# Editing a nanobody against a Bifidobacterium AbrB family transcriptional regulator

Target sequence: MTEAASATPTQQFEALTTVYERLRHSTDAAELSEFARRPLPDKSDQSGYSRATALLEAVAGNPHTPLEDRIFLAQTMPFPNILVKLAQDESVEVRKAVAANEQDKNWLVGRLTKDESPEVREIALRNARTSWKMRLEGAQDPRTSPETLEFLAGFGGERAPGGPDVLTSMIRRAVALNPNTSPNVVSRLASDPSPEVRNAAQRRLATR

Starting nanobody, numbered sequentially along the chain: EVQLVESGGGLVQAGGSLRLSCVASGITLDDDLVAWYRQPPGNERDWVATILDDYTKYADSVKGRFTVSRDNAKNTLYLQMNSLEPEDTATYYCWDDEDDIWGQGTLVTVSS

Predicted starting complex, target first:
């Protein structure tokens, strides 16, 4: 039986679907591990590259894929189809790896800012891809750590000259009002360039 | 994939009104932070207005004259511009926080 003569796009597509379904249902941990660690084809081979990423998605979503291989994929892959599955992984360590991956899409990291695990949320809030809405909501969240609140209060001014100044000032104001924000950060915000931030911080210091 | 398309720009006399639209495709605007910016000829892009849920905020230069709103059923962001001044002449852009994308812009020219 000749197996390899799939030169046409139709035959290639059908073979992909077959392999995808086999990997998705595989219970063979060694097979799944081997596949997870295969080098990706060169990007110039567009069909091979696209096929490999589709098959890795099946592996990433398979619960029989060993934990260390799922962490590896979460750390190294830039592909939304793969990372979406790993963002929902039962393992906190896999989800932390997704939250730390700076190749994520903004919406995916944003979901992880709401994760059950405080560790995942904290990593996601610090990720460069995290949207301003999610940073603002993190700054408003009383569960956010003092260290992450200090990080969030660093946005604005000359540090992010191309950013939306109104949004960074909203974040700093939210930090000033957050009960978890350290007194040192609140004191710094009492001298903020933005009147709304200064007023919030000064009121906070007066009541504390 | 994700696209923002502005429309409604044109030539208007000072004191007049225009309503700009920004239609989104590939995303829904109802949970998104969205904003209007403008770029006057020969100048940098300036923030105009932001909407997040029911919260709105405006640049001082447009407060009381411009209103941002959203129609979630049409996946469309609006900017109602009243009492237009020649200084409002610019290309107006909508921007989406979730995907960090911009529309192509729509030109507004306010004649004296």
């Amino acid at each position: 039986m000749t197996e390899a003569a799939s030169a046409t796009p139709t035959q290639q597509f059908e073979a992909l679907t077959t392999v995808y379904e086999r990997l998705r249902h595989s219970t063979d941990a060694a097979e799944l591990s081997e596949f997870a660690r295969r080098p990706l084809p060169d990007k110039s081979d567009q069909s091979g590259y696209s096929r490999a990423t589709a098959l890795l998605e099946a592996v990433a979503g398979n619960p029989h894929t060993p934990l260390e291989d799922r962490i590896f994929l979460a750390q190294t892959m830039p592909f939304p189809n793969i990372l979406v599955k790993l963002a929902q992984d039962e393992s906190v360590e896999v989800r932390k790896a997704v939250a730390a991956n700076e190749q994520d899409k903004n919406w995916l990291v944003g979901r992880l800012t709401k994760d059950e695990s405080p560790e995942v949320r904290e990593i996601a809030l610090r990720n460069a891809r995290t949207s301003w809405k999610m940073r603002l909501e993190g700054a408003q969240d009383p569960r956010t750590s003092p260290e992450t609140l200090e990080f969030l209060a660093g946005f604005g001014g000359e540090r992010a000259p191309g950013g939306p100044d109104v949004l960074t000032s909203m974040i700093r104001r939210a930090v000033a009002l957050n009960p978890n924000t350290s007194p040192n950060v609140v004191s710094r915000l009492a001298s903020d360039p933005s009147p709304e931030v200064r007023n919030a911080a000064q009121r906070r210091l007066a009541t504390r | 994939e994700v696209q923002l398309v502005e429309s409604g720009g044109g030539l208007v006399q000072a004191g007049g009104s225009l309503r700009l639209s920004c239609v989104a495709s590939g995303i829904t605007l109802d949970d998104d932070l969205v904003a209007w910016y403008r770029q006057p000829p020969g100048n940098e892009r300036d923030w105009v207005a932001t909407i997040l849920d029911d919260y709105t905020k405006y640049a001082d230069s447009v407060k009381g004259r411009f209103t941002v709103s959203r129609d979630n059923a049409k996946n469309t962001l609006y900017l109602q511009m009243n009492s237009l001044e020649p200084e409002d002449t610019a290309t107006y852009y909508c921007w989406d926080d979730e995907d960090d994308i911009w529309g192509q812009g729509t030109l507004v020219t306010v004649s004296s």

Every structure and effect on binding described here was computed, not measured.

## Step 1

L33Q+L52T+D99R+D100G changed all three binder CDRs. L33 in CDR1 had packed against target K133 and L167, and L52 in CDR2 against K133. In CDR3, D99 had grazed target N106 and W107, and D100 only N106.

In the prediction, this variant looked like a far worse binder than the starting design, which remained the current lead. It had no reliable pose. Making both leucines polar may have removed useful nonpolar packing.

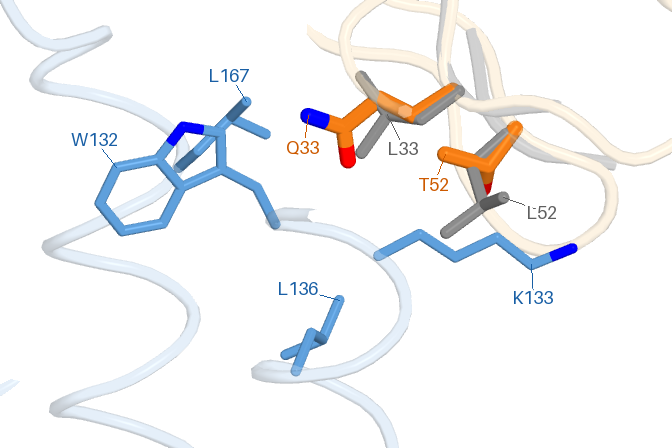
L33Q+L52T overlaid on the earlier pose, with old side chains gray, new ones orange and target W132, K133, L136 and L167 blue. The close-ups each come from a single predicted structure, whose polar contacts are dashed; the description keeps to bonds found in a majority of the models.

## Step 2

Before D32L+L33T+E98D+D100R, CDR1's D32 had brushed target K133, and L33 had rested on K133 and L167. In CDR3, E98 had packed against target W107 and made a backbone hydrogen bond to N106, which D100 skimmed.

These edits were predicted to weaken binding greatly and were dropped. The variant could not be placed confidently. Shorter side chains at 33 and 98 may have fallen short of their partners.

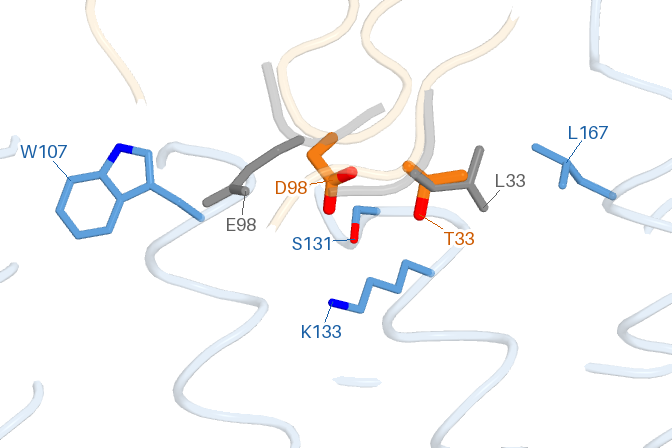
E98D+L33T overlaid on the earlier pose, with target W107, S131, K133 and L167.

## Step 3

D31S+K57S+D99G+D100E replaced CDR1's D31, which had a backbone hydrogen bond to target K133, and CDR2's K57, which lay against target V166. Binder D99 and D100 had made only glancing contacts.

Modeling suggested that the binder lost affinity, so the current lead stayed. No dependable pose emerged. Serine at 57 may have been too short to cover V166, though that edit was not isolated.

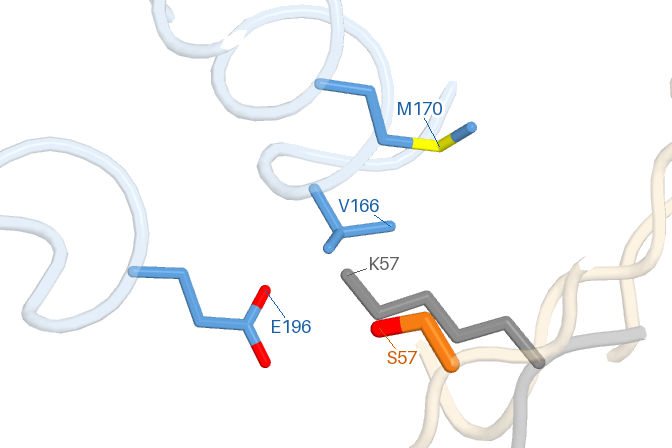
K57S with target V166, M170 and E196.

## Step 4

D99Y replaced the CDR3 aspartate that had lightly touched target N106 and W107.

The D99Y variant looked like a far better binder in the model and became the current lead. Y99 packed against W107, probably because an aromatic ring suited the indole better than a small charged group did. The pose also shifted, and binder E98 now formed a salt bridge with target R111.

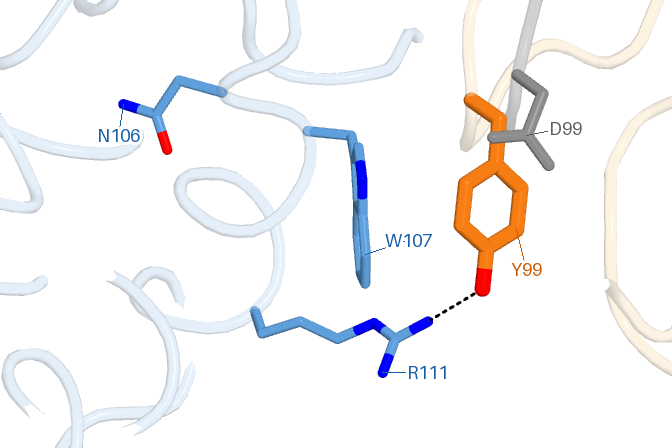
D99Y with target N106, W107 and R111.

## Step 5

L52W+D97L+Y99L+D100E included CDR3's D97, which had packed against target S131 and W132 and hydrogen-bonded to the backbone of W132 and K133. Binder L52 had met target K133, Y99 had met W107, and D100 had grazed R129 and P161.

The set sharply weakened predicted binding and was discarded. The pose was uncertain. Leucine could not accept D97's hydrogen bonds, one plausible cause alongside the loss of the ring at 99.

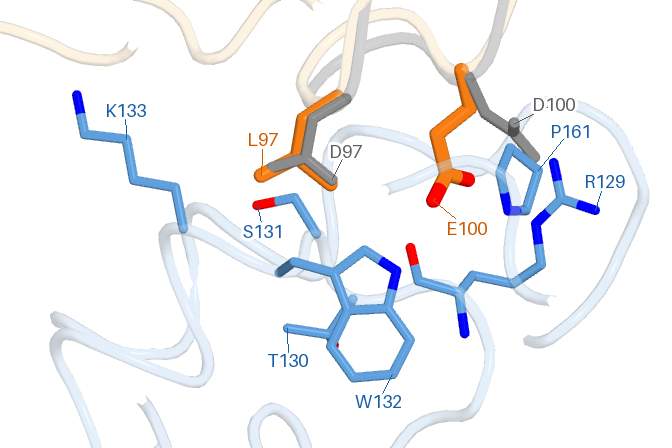
D97L+D100E overlaid on the earlier pose, with target R129, S131, W132, K133 and P161.

## Step 6

D31E+L33G+E98T+Y99P altered two loops. In CDR1, D31 had hydrogen-bonded to target K133 and L33 had touched L167. In CDR3, E98 had paired with target R111 and Y99 had leaned on W107.

Modeling suggested a large loss of affinity, and the current lead was kept. No convincing pose was found. Glycine and proline probably stripped away packing surface and may have distorted both loops.

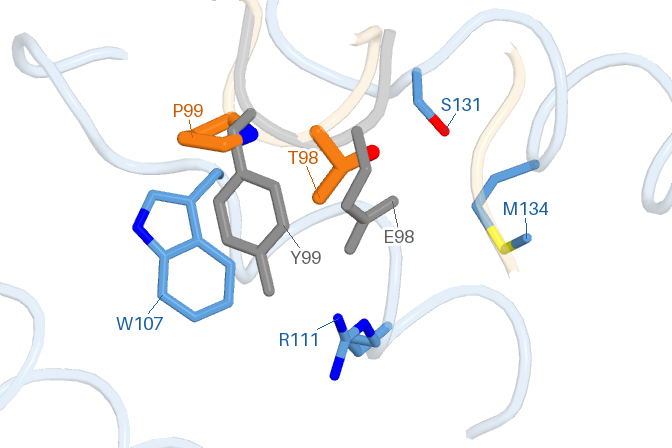
E98T+Y99P overlaid on the earlier pose, with target W107, R111, S131 and M134.

## Step 7

L33F+L52V+K57M+E98P replaced binder residues that had contacted target L167, K133, V166 and R111, respectively.

The modelled variant looked like a much worse binder than the current lead and was set aside. Its contacts could not be assigned reliably. Proline could not keep the R111 salt bridge and may have bent CDR3 beside D97.

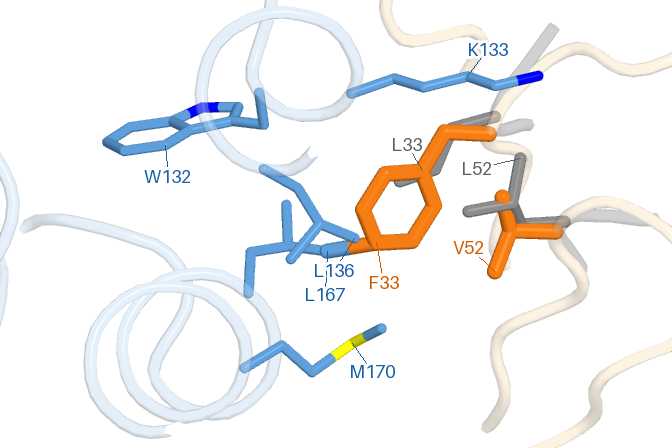
L33F+L52V with target W132, K133, L136, L167 and M170.

## Step 8

Before L33F+T50L+L52F+W95H, binder L33 had touched target L167, L52 had touched K133, and CDR3's W95 had lain against W132. T50 in CDR2 had no steady partner.

These edits weakened predicted binding and were not kept. F33 reached target W132, K133, L136 and L167, L50 met L167, and F52 moved to M170. However, H95 made no lasting contact, and binder Y55 lost M170. The added hydrophobic packing apparently did not make up for those losses.

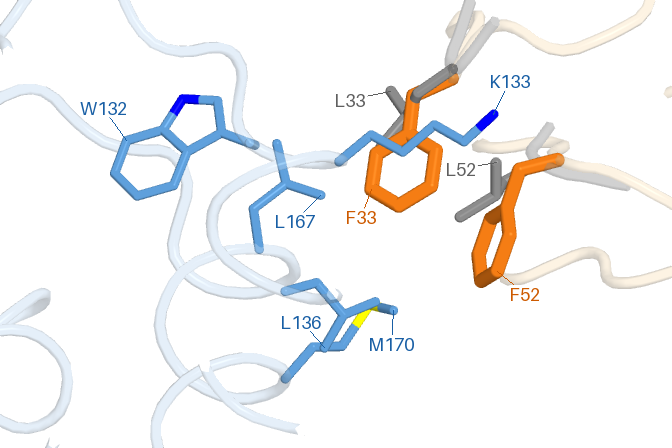
L33F+L52F with target W132, K133, L136, L167 and M170.

## Step 9

K57R exchanged the CDR2 lysine that had rested against target V166.

Modeling suggested that the binder retained about the same affinity, so the current lead kept K57. Arginine also lay against V166 and found no new partner, which probably explained the similar result.

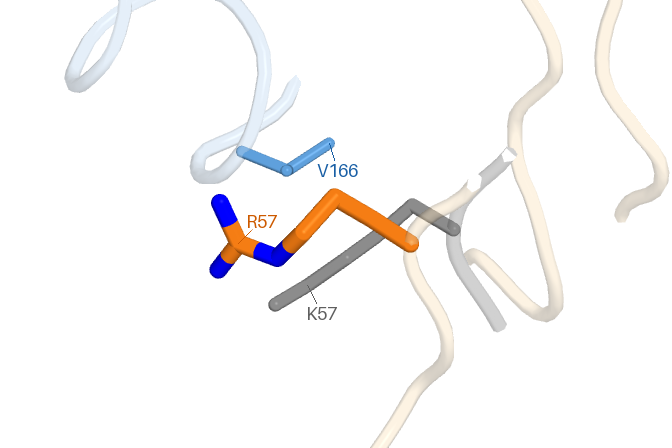
K57R with target V166.

## Step 10

W95V replaced the CDR3 tryptophan that had packed against target W132.

In the prediction, the W95V variant looked far worse than the current lead, and it was rejected. No trustworthy pose remained. As a lone edit, it implied that this site needed a large side chain, since valine was hydrophobic too but offered much less surface.

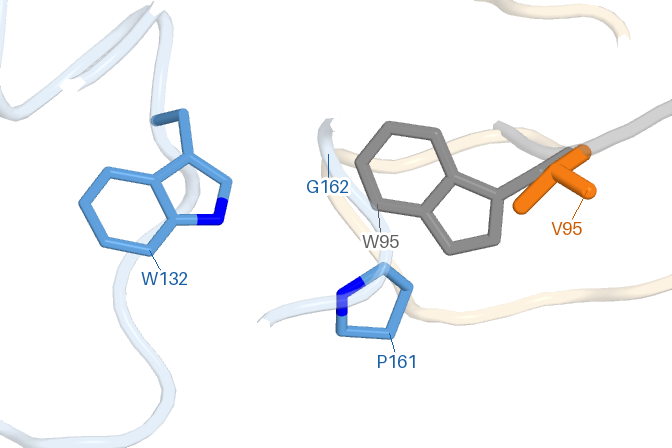
W95V overlaid on the earlier pose, with target W132, P161 and G162.

## Step 11

W95V+D97K+E98D+D100G fell entirely within CDR3. W95 had contacted target W132, D97 had gripped the stretch from S131 to K133, E98 had paired with R111, and D100 had skimmed R129 and P161.

Together they greatly weakened computed binding and were dropped. The pose was unresolved. W95V alone could account for this, although lysine at 97 also could not accept hydrogen bonds from the target backbone.

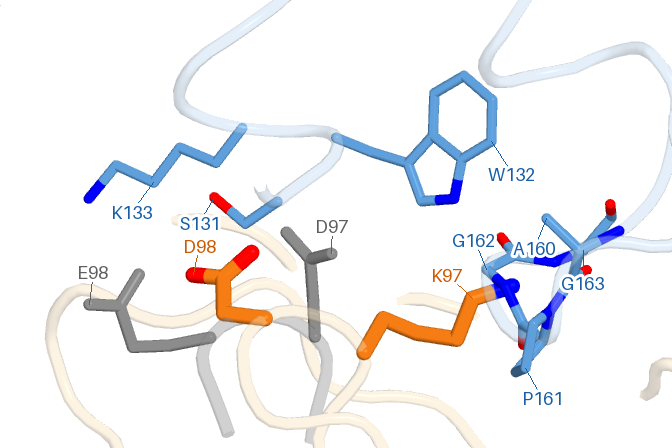
D97K+E98D overlaid on the earlier pose, with target S131, W132, K133 and P161.

## Step 12

Y55D+K57R changed CDR2, where Y55 had packed against target M170 and K57 against V166.

Modeling suggested that the binder gained affinity, and both edits entered the current lead. D55 only brushed M170, while R57 covered V166 and M170 and formed a salt bridge with target E196. Since K57R alone had been neutral, replacing the bulky tyrosine probably gave arginine room to reach these partners. Y55D was never tried by itself.

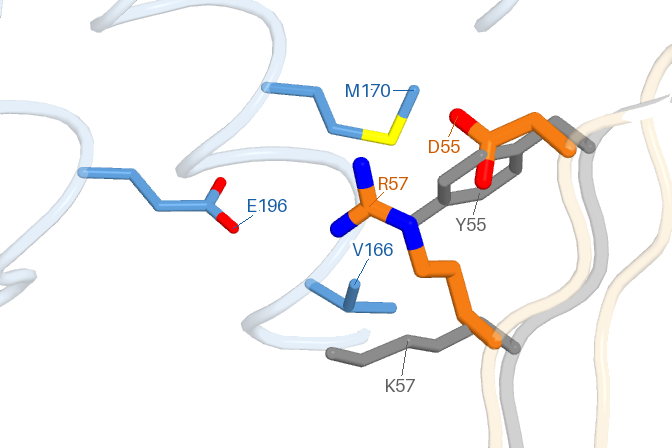
Y55D+K57R with target V166, M170 and E196.

## Step 13

Before L33H+L52V+D55G+D97Y, both binder leucines had lain against target K133, with L33 also on L167. D55 had grazed target M170, and D97 had bonded to the backbone of W132 and K133.

The combination was predicted to weaken binding severely, leaving the current lead unchanged. No pose was credible. Tyrosine was perhaps too large for D97's site, and histidine too polar for L33's.

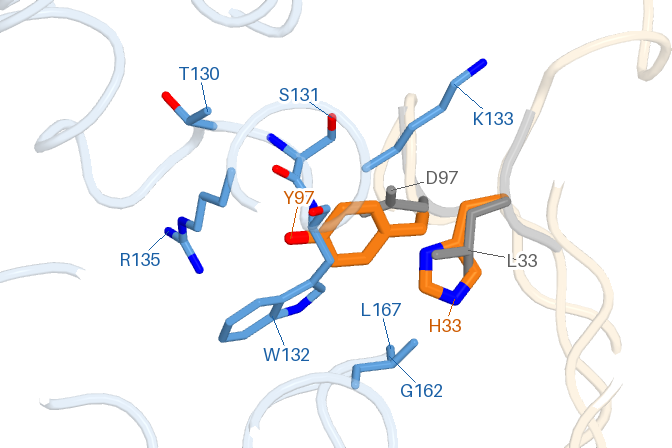
D97Y+L33H overlaid on the earlier pose, with target S131, W132, K133 and L167.

## Step 14

T50I+L52Y+D97N+Y99F spanned CDR2 and CDR3. T50 had brushed target L167, L52 had met K133, D97 had held S131 through K133, and Y99 had rested on W107.

Modeling suggested a steep loss of affinity, and the edits were discarded. Yet I50 packed against target V166 and L167, and Y52 against K133, L136 and E137, hydrogen-bonding to the last. N97 kept the backbone bonds, and F99 stayed on W107. These contacts did not explain the result. Binder W95 did lose target W132, and that or the missing charge at 97 may have mattered.

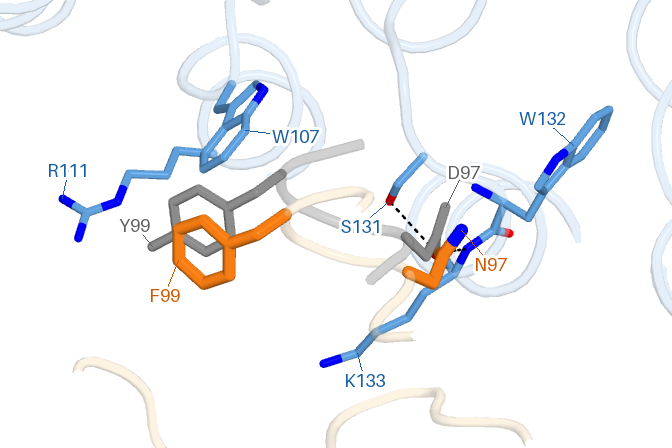
D97N+Y99F with target W107, R111, S131, W132 and K133.

## Step 15

L52P+D55N+D97Y+Y99L again altered CDR2 and CDR3. L52 had touched target K133, D55 had skimmed M170, D97 had bonded to W132 and K133, and Y99 had covered W107.

This variant looked like a far poorer binder in the model and was not carried forward. Its placement was uncertain. Losing both the aspartate at 97 and the ring at 99 was a plausible cause, and proline may have strained CDR2.

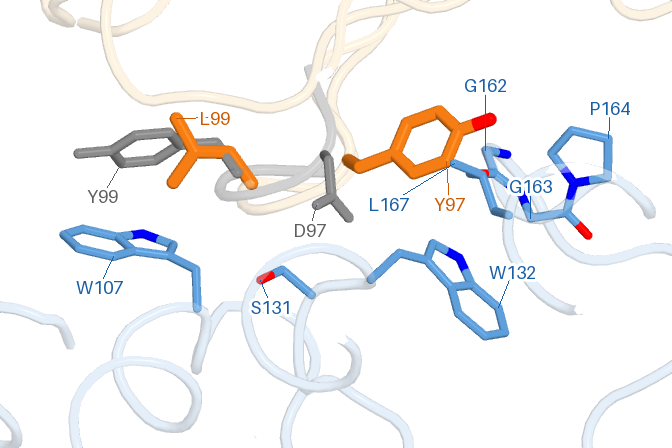
D97Y+Y99L overlaid on the earlier pose, with target W107, S131, W132 and L167.

## Step 16

In T28D+V34T+E98W+D100N, only E98 had a steady partner beforehand, through its salt bridge to target R111. CDR1's T28 and V34 and CDR3's D100 had none.

These edits strengthened predicted binding, and all four joined the current lead. W98 packed against target W107, G110, R111 and M134, while the other three still made no stable contact. The broad indole probably outweighed the lost salt bridge, although no variant isolated it.

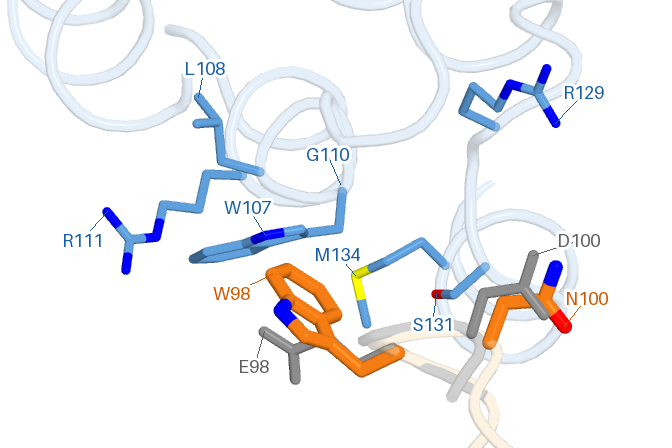
E98W+D100N with target W107, G110, R111 and M134.

## Step 17

Before L33I+D97N+W98Q+Y99F, binder L33 had lain against target K133 and L167, and D97 had held S131 through K133. W98 had covered target W107, G110, R111 and M134, with Y99 also on W107.

Modeling suggested that the binder lost much of its affinity, so the current lead stood. No reliable pose was obtained. Glutamine likely gave up W98's packing, and D97N+Y99F, shared with step 14, may also have contributed.

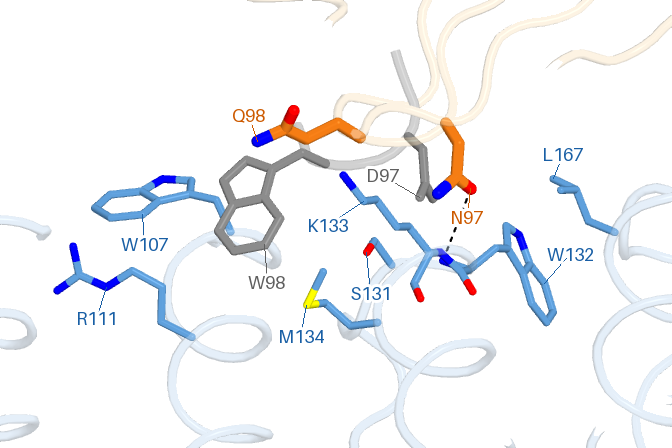
D97N+W98Q with target W107, R111, S131, W132, K133 and M134.

## The final design and what the predictions favored

The best design came from step 16. It carried T28D+V34T+Y55D+K57R+E98W+D99Y+D100N, had a confidently modelled interface, and was predicted to bind far better than the start.

Final sequence: EVQLVESGGGLVQAGGSLRLSCVASGIDLDDDLTAWYRQPPGNERDWVATILDDDTRYADSVKGRFTVSRDNAKNTLYLQMNSLEPEDTATYYCWDDWYNIWGQGTLVTVSS

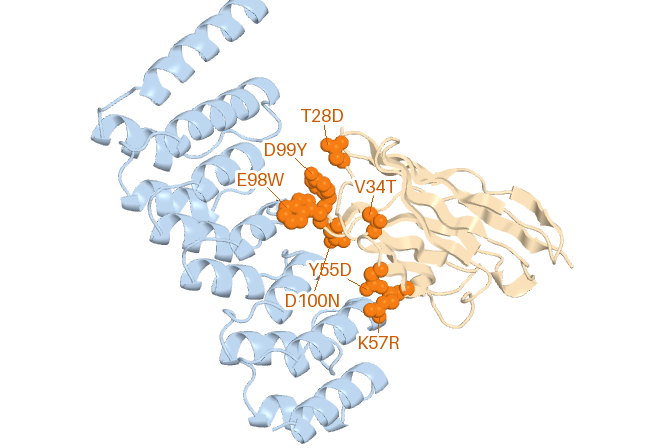
The final complex, with the target pale blue, the binder pale orange and side chains that differ from the start as orange spheres.

The predictions favored an aromatic CDR3 built around one aspartate: W95 against target W132 and L167, D97 bonded to the backbone of W132 and K133, and W98 and Y99 around W107. Single edits supported W95 and Y99, while the evidence for D97 and W98 came from combinations.

In CDR2, they favored arginine at 57 together with a small aspartate at 55, with the arginine reaching target V166, M170 and E196. Binder D31, L33 and L52 surrounded target K133 with an opposite charge and aliphatic packing, and framework Y37 and W47 rested on target P164 and V166.

The predictions disfavored shrinking W95 and every combination that replaced D97, L33 or L52, even those that added contacts elsewhere.